The binder covers a strand at the C-terminal end of its target, the largely hydrophobic surface beside that strand, and a rim of helices and loops bearing several arginines. The target is a CdiA C-terminal tRNase domain-containing protein from Variovorax sp. WS11. All structures and binding outcomes described here are computed predictions, and none comes from an assay.

Target sequence: MSECYGVRLVRIDSKGDEKSPDFVIAEGPNAGMTVDFMFSVDTAYAGTHMNRNFLRSPGDRLAMFNRLNDHLAKADIVPLNFRNLTLENQEHLMEIINQLPPAVRTQLLIIR

Starting minibinder, 67 residues: LEIERFVRSPTRRTEVLERLRRQPSLVEVRLRALGEADPDRIVLLTFRFDESAPDFDEDAIVRAALQ

The predicted pose of the binder on its target:
Amino acid sequence: MSECYGVRLVRIDSKGDEKSPDFVIAEGPNAGMTVDFMFSVDTAYAGTHMNRNFLRSPGDRLAMFNRLNDHLAKADIVPLNFRNLTLENQEHLMEIINQLPPAVRTQLLIIR
Amino acid sequence: LEIERFVRSPTRRTEVLERLRRQPSLVEVRLRALGEADPDRIVLLTFRFDESAPDFDEDAIVRAALQ
């Protein structure tokens, strides 16, 4: 298994299965820690769809809170790709994030 | 590019800062206290990197932030 940038990520789950983390850190001081990325999209069209349906209703906000907690329960670190979110959706997501317990928030990595 | 981490302790804050300050494109560090003084005070650290810098390396920055 080749190393990349001092952290080797080994994919665990390929898609659709939100109950398994995506990656494991292979080496370094955090070896064995699991990583699960959220809000990654590969195309502008997928990003547009994600943002249009993002947090449209109170039910969507509750579902997102639960989704965040599910990811944070399964993985040690959850990077959030804010660069694929509009500024409005970033603000709404931060409101939800700030409702999380402090210990759980430390598992997040925000990429803007 | 901005990288943000929530940290609860001065030791963890120092660890995160040490890793990310090694990245040569780092141009700003911001700190935001998110509560009043209490033993579990949480701080949001924001690290801003210059994407136009010739030594900018997003993968290296994210890797360092994951440590």

In the starting design, the binder's first strand pairs with the target's last, through backbone hydrogen bonds from binder E2 and E4 to target R112 and I110. The binder's second helix lies alongside and brings L66 against target I77 and L109. Each trial mutates the baseline, meaning the best binder so far.

## Trial 1: E4->R

Predicted affinity after E4->R is sharply reduced. Binder E4 forms a salt bridge with target R112. Arginine keeps the backbone bond to target I110 but puts a positive charge beside R112, so repulsion is the likely cause. Binder E2 picks up a salt bridge to R112, apparently too little to compensate, and binder R5 loses its hydrogen bonds to the target backbone. E4 stays.

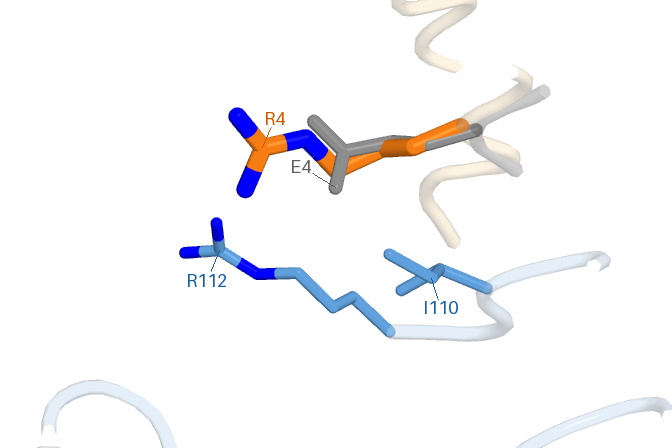
E4->R beside target I110 and R112, with the old side chain in gray, the new one in orange and target residues in blue. These views use one predicted model apiece and draw its polar contacts as dashes; some don't hold up in repeat predictions, and the text doesn't count them.

## Trial 2: R63->I

Bearing R63->I, the binder is predicted to bind more strongly. This position on the second helix trades contact with target V7 for contact with target R8, and binder E4 settles against target R112. A compact hydrophobic side chain may suit this spot better than a flexible, positive one so near a target arginine. The mutation joins the baseline.

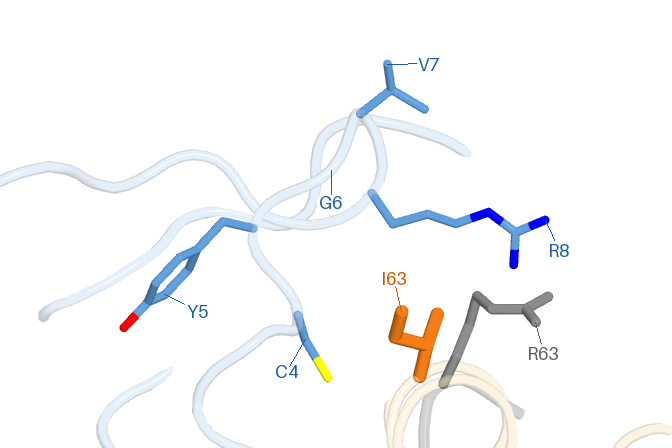
R63->I beside the target stretch from C4 to R8.

## Trial 3: L44->H

Introducing L44->H leaves predicted affinity about unchanged. Neither side chain, on the binder's third strand, makes lasting contact with the target. Small rearrangements elsewhere, with binder I3 reaching target L109 and binder F6 leaving target I97, have no clear net effect. The baseline keeps L44.

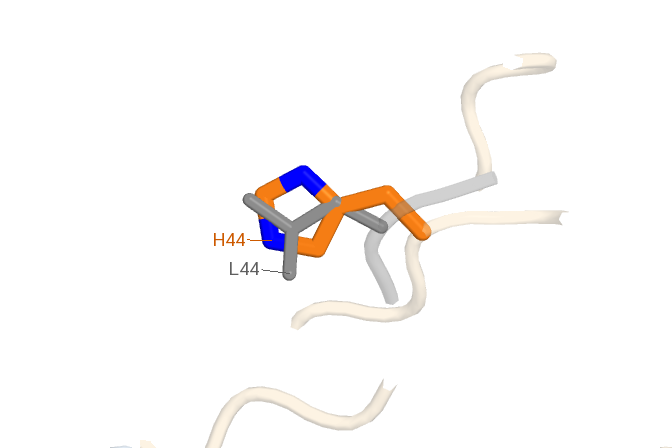
L44->H, with no target residue near enough to draw.

## Trial 4: R5->Q, L31->E and E58->K

In the variant with R5->Q, L31->E and E58->K, predicted recognition of the target is improved over the baseline. Binder Q5 still touches target L109 but lacks the arginine's hydrogen bonds to the backbone of target T106 and L108. Position 31, on the binder's second strand, remains out of contact. Binder K58 replaces a salt bridge to target R83 with a pairing of like charges.

These local changes do not explain the gain. New contacts elsewhere might: binder I3 meets target L109, binder V62 meets target F37, and binder L66 forms a backbone hydrogen bond to target N30. No single mutation can take the credit, and all three are carried forward.

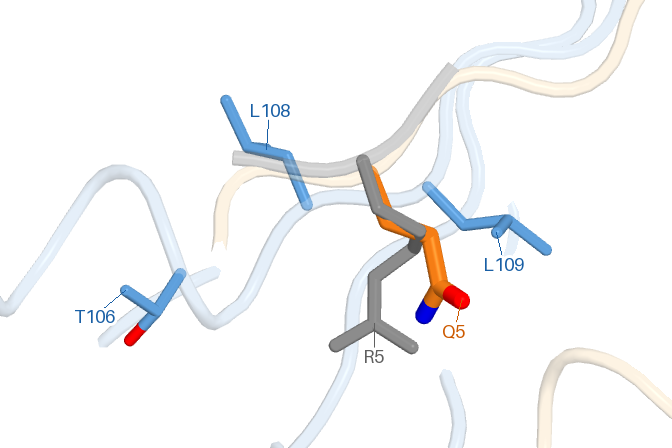
R5->Q beside target T106, L108 and L109.

## Trial 5: E2->Q, I63->M and L66->F

In the predictions, combining E2->Q, I63->M and L66->F appears to compromise binding. Binder Q2 and M63 keep their predecessors' contacts. Binder L66 sits among target L9, V35, I77 and L109, and phenylalanine extends that reach to I25 and P79. However, binder V62 leaves target F37 and I111, and binder Q67 loses its backbone bond to target N30. The larger ring may unsettle its neighbours, although this trial does not isolate it. None of the three is kept.

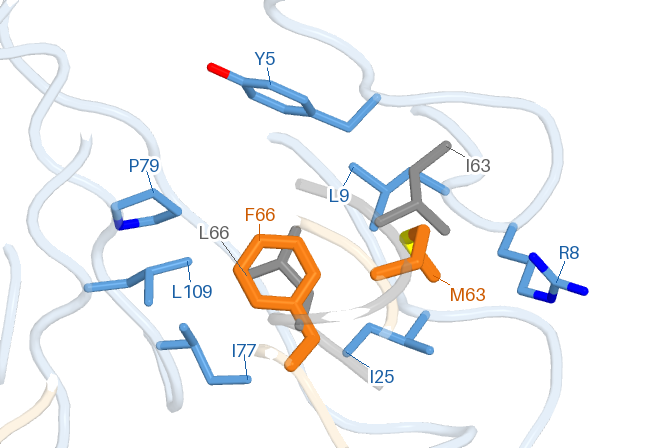
L66->F and I63->M with target residues including R8, L9, I25, I77, P79 and L109.

## Trial 6: E2->S

Computed affinity after E2->S is essentially unchanged. Serine makes the same backbone hydrogen bond with target R112 as glutamate, which suggests that this position contributes mainly through its main chain. The baseline retains E2.

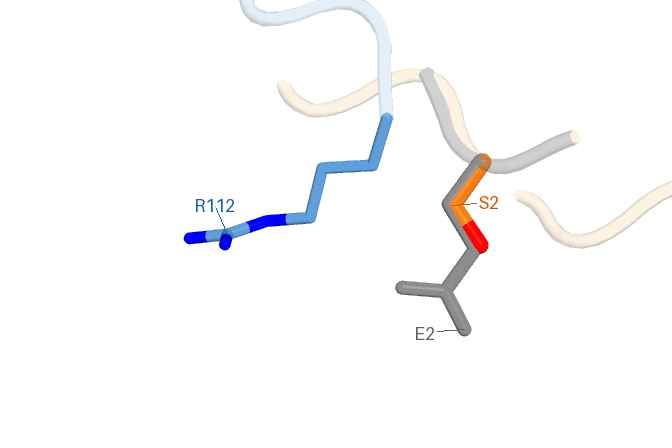
E2->S next to target R112.

## Trial 7: L66->F

With L66->F alone, the binder is expected to bind less strongly. Here the ring touches target I77 and L109 but misses L9 and V35, both of which leucine reaches. Binder V62 again leaves target F37, and binder Q67 again loses its backbone bond to target N30. Phenylalanine fares worse whether its own contacts spread or shrink, so shape probably matters more than added hydrophobic surface. L66 stays.

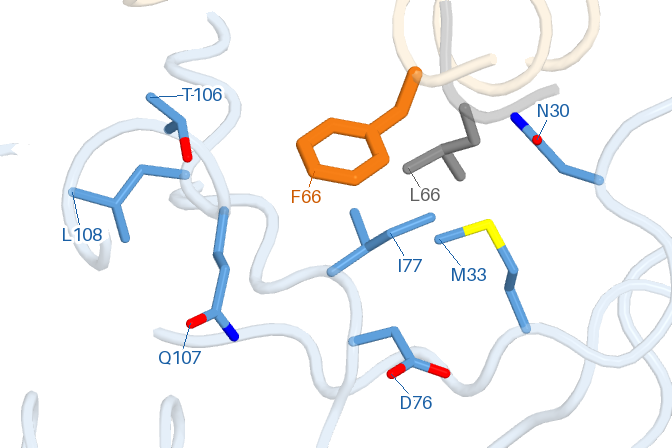
L66->F with target residues including N30, M33, D76 and I77.

## Trial 8: Q67->S

Putting Q67->S into the binder leaves its modelled affinity much the same. At the binder's C terminus, serine still makes a backbone hydrogen bond to target N30 and adds a hydrogen bond to target R8, while binder V62 slips off target F37. A new polar bond at a chain end may be worth little in competition with water. The mutation is not adopted.

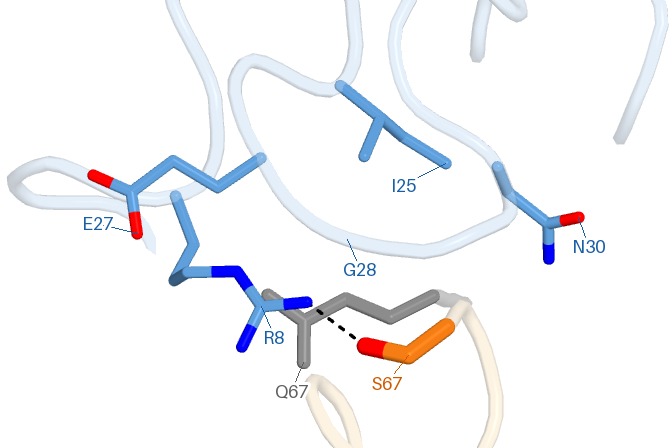
Q67->S near target R8, I25, E27, G28 and N30.

## Trial 9: F6->I

In the F6->I variant, predicted recognition is about equal to the baseline's. Isoleucine, on the binder's first strand, keeps the contacts with target R105 and T106 but falls short of I97. Elsewhere, target E3 gains a salt bridge with binder K58 but also comes near the like charge of binder D59. An aromatic ring seems dispensable here, though with no gain the baseline keeps F6.

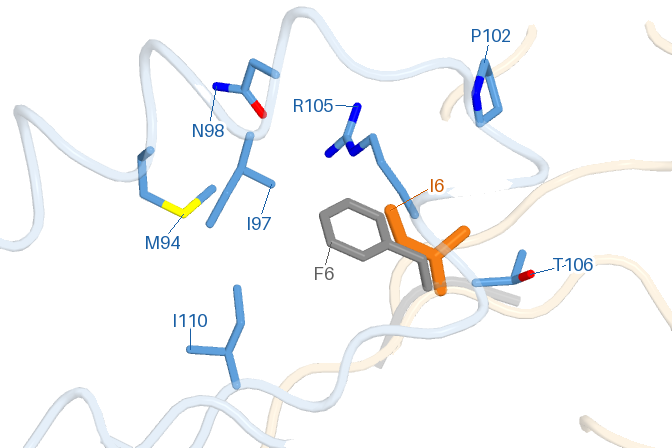
F6->I with target residues including I97, R105 and T106.

## Trial 10: E4->D, F6->Y and I63->W

As modelled, the combination of E4->D, F6->Y and I63->W appears neutral. Binder D4 preserves the salt bridge to target R112, consistent with charge mattering more than length. Binder Y6 holds target R105 and T106 but loses I97, while binder W63 spreads beyond target R8 and L9 to I25 and E27. Binder I3, V62 and Q67 each give up contact, so gains and losses may cancel. The baseline stands.

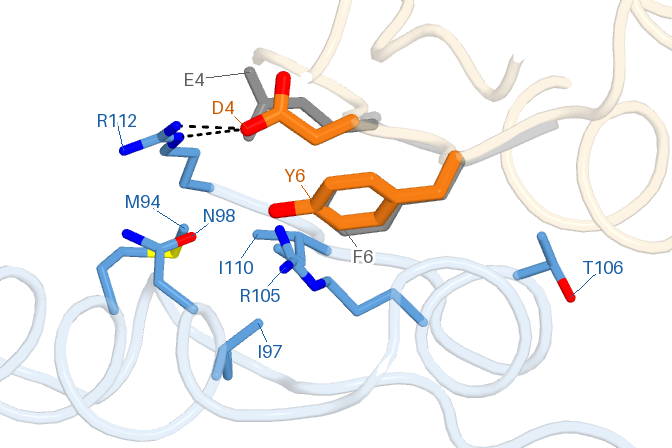
F6->Y and E4->D with target residues including I97, R105, T106, I110 and R112.

## Trial 11: D38->F

Predicted affinity after D38->F is about the same. Binder D38 lies in a loop and only grazes target P102, and phenylalanine finds no stable contact, so its ring seems to have nothing to bury itself against. D38 stays.

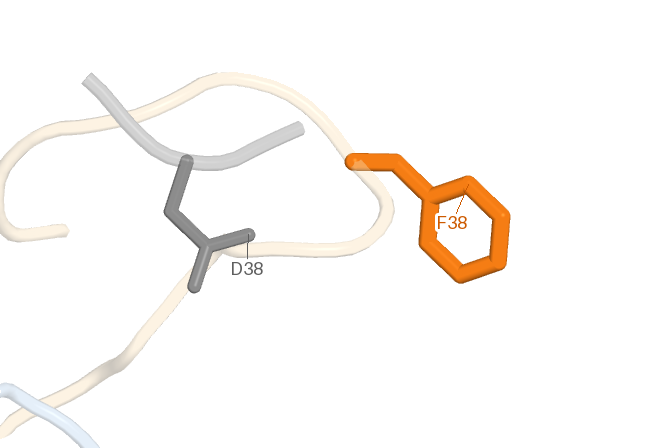
D38->F, with the old binder laid onto the new pose and no target residue close enough to show.

## Trial 12: Q5->W

Carrying Q5->W, the binder is predicted to bind far less strongly. Tryptophan touches target L109 as glutamine does, but the binder shifts on the target. Binder L1, F6 and I42 part from target R83, I97 and P102 respectively, and new contacts from binder F6 and F56 do not make up for it. The bulky, rigid indole probably cannot fit the original arrangement as flexible glutamine or arginine can. Q5 is retained.

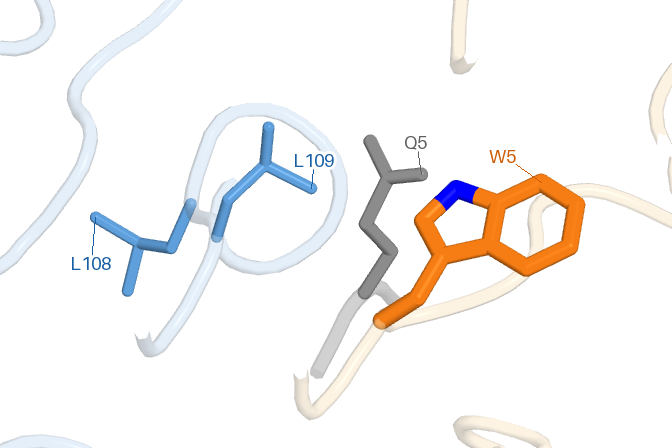
Q5->W beside target L108 and L109.

## Trial 13: I3->R, E51->V and Q67->M

Introducing I3->R, E51->V and Q67->M greatly decreases predicted affinity, and the binder can no longer be placed reliably on the target. In the baseline, binder I3 rests against target L109 and I111, binder E51 forms a salt bridge with target R83, and binder Q67 bonds to the backbone of target N30. Forcing a charge onto hydrophobic surface and removing a salt bridge are both plausible causes, but they cannot be separated. All three mutations are dropped.

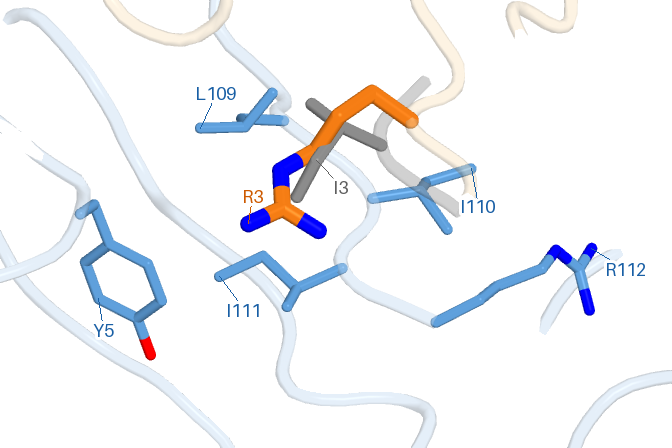
I3->R with target Y5 and L109 to R112.

## Trial 14: L66->A

In the L66->A variant, computed recognition is poorer than in the baseline. Alanine reaches only target I77, giving up L9, V35 and L109, and the backbone bonds from binder positions 66 and 67 to target N30 disappear. A methyl group is probably too small to fill this hydrophobic patch and anchor the end of the helix. The baseline keeps leucine.

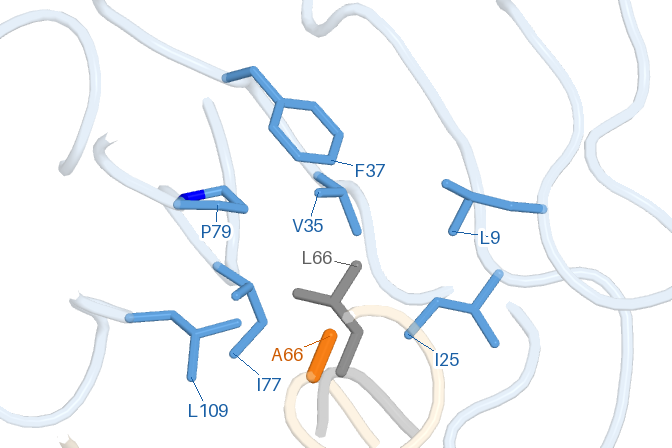
L66->A among target L9, I25, V35, F37, I77, P79 and L109.

## Trial 15: L1->E, F6->D and R8->I

According to the predictions, L1->E, F6->D and R8->I together appear to compromise binding severely, leaving no dependable model of the complex. In the baseline, binder L1 lies against target R83, binder F6 against target I97, R105 and T106, and binder R8 against target P102 and T106. Short, charged aspartate may be a poor substitute where phenylalanine, isoleucine and tyrosine are accepted, but either of the other mutations could also be responsible. None is carried forward.

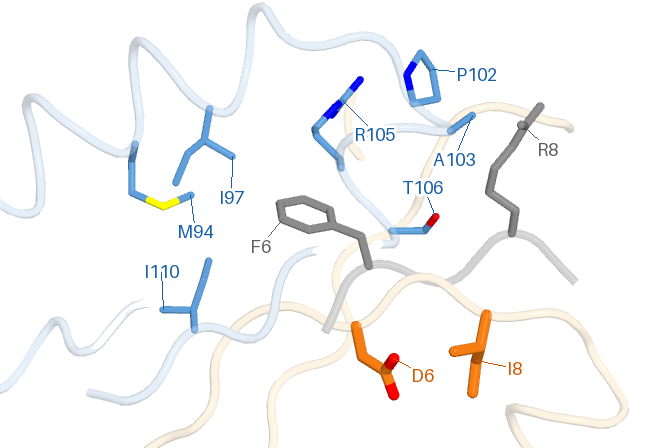
F6->D and R8->I, laid onto the earlier design's pose, with target residues including I97, P102, R105 and T106.

## Trial 16: R12->S

Modelled affinity after R12->S is effectively unchanged. Binder R12, on the first helix, merely brushes target N30, and serine makes no persistent contact, so there seems to be little to lose. R12 remains.

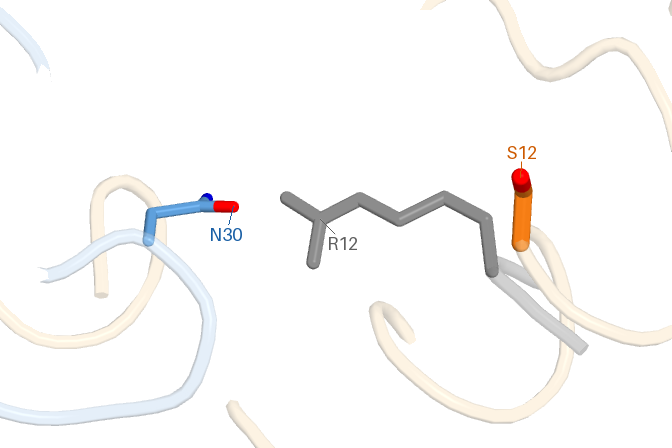
R12->S near target N30.

## Trial 17: E15->L, L45->V and L66->S

Bearing E15->L, L45->V and L66->S, the binder is expected to bind much less strongly. Binder position 15 loses only a glancing contact with target P29, and position 45 is off the interface either way. Binder S66, like alanine, keeps only target I77, and the backbone bonds to target N30 are lost. A small polar group on a hydrophobic patch is a likely cause, although the other mutations may contribute through the binder's fold. The baseline is unchanged.

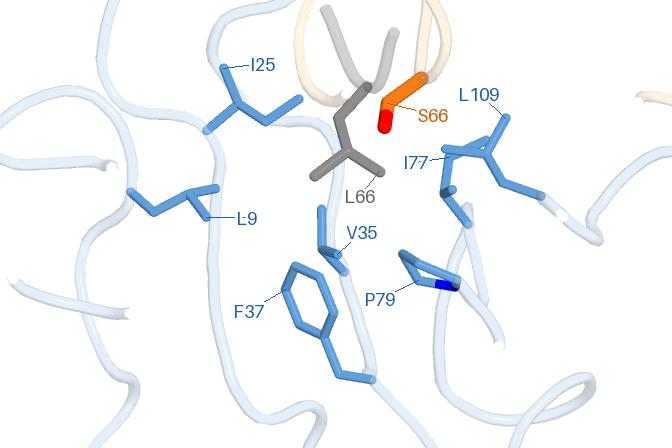
L66->S among target L9, I25, V35, F37, I77, P79 and L109.

## The final design

The best design is the one from trial 4, carrying R5->Q, L31->E, E58->K and R63->I. It is predicted to bind far better than the starting design, and its interface is modelled with confidence.

Final sequence: LEIEQFVRSPTRRTEVLERLRRQPSLVEVRERALGEADPDRIVLLTFRFDESAPDFDKDAIVIAALQ

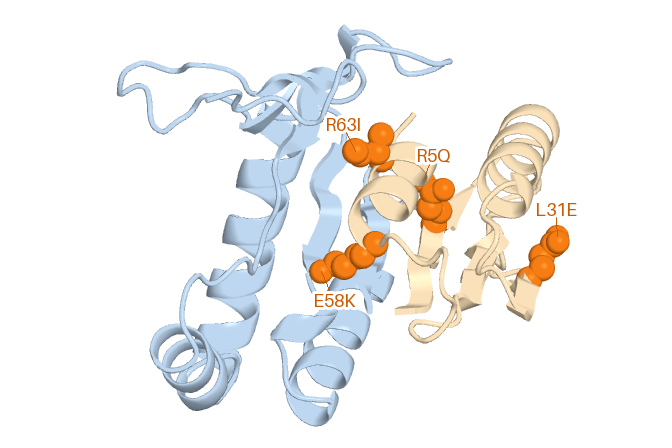
The final complex, with the target in pale blue, the binder in pale orange and the side chains that differ from the start as orange spheres.

## What this target wants from a binder

The predictions favor a binder strand paired with the backbone of target I110 and R112, next to a helix that covers the adjoining hydrophobic surface. On that strand, they favor a negative charge at position 4, facing target R112, and a flexible side chain such as glutamine at position 5. Hydrophobic bulk at positions 3 and 6 also seems preferred, although the evidence against charge there comes only from combined mutations. On the helix, leucine at position 66 fits target L9, V35, I77 and L109 best of the residues tried, and isoleucine is favored over arginine at position 63. The best design also has binder V62 against target F37 and I111, and a salt bridge from binder E51 to target R83.

The single mutations tried at binder positions 2, 12, 38, 44 and 67 make little predicted difference. The predictions argue most clearly against a positive charge at position 4, a bulky ring at position 5, and either an aromatic or a small side chain in place of L66.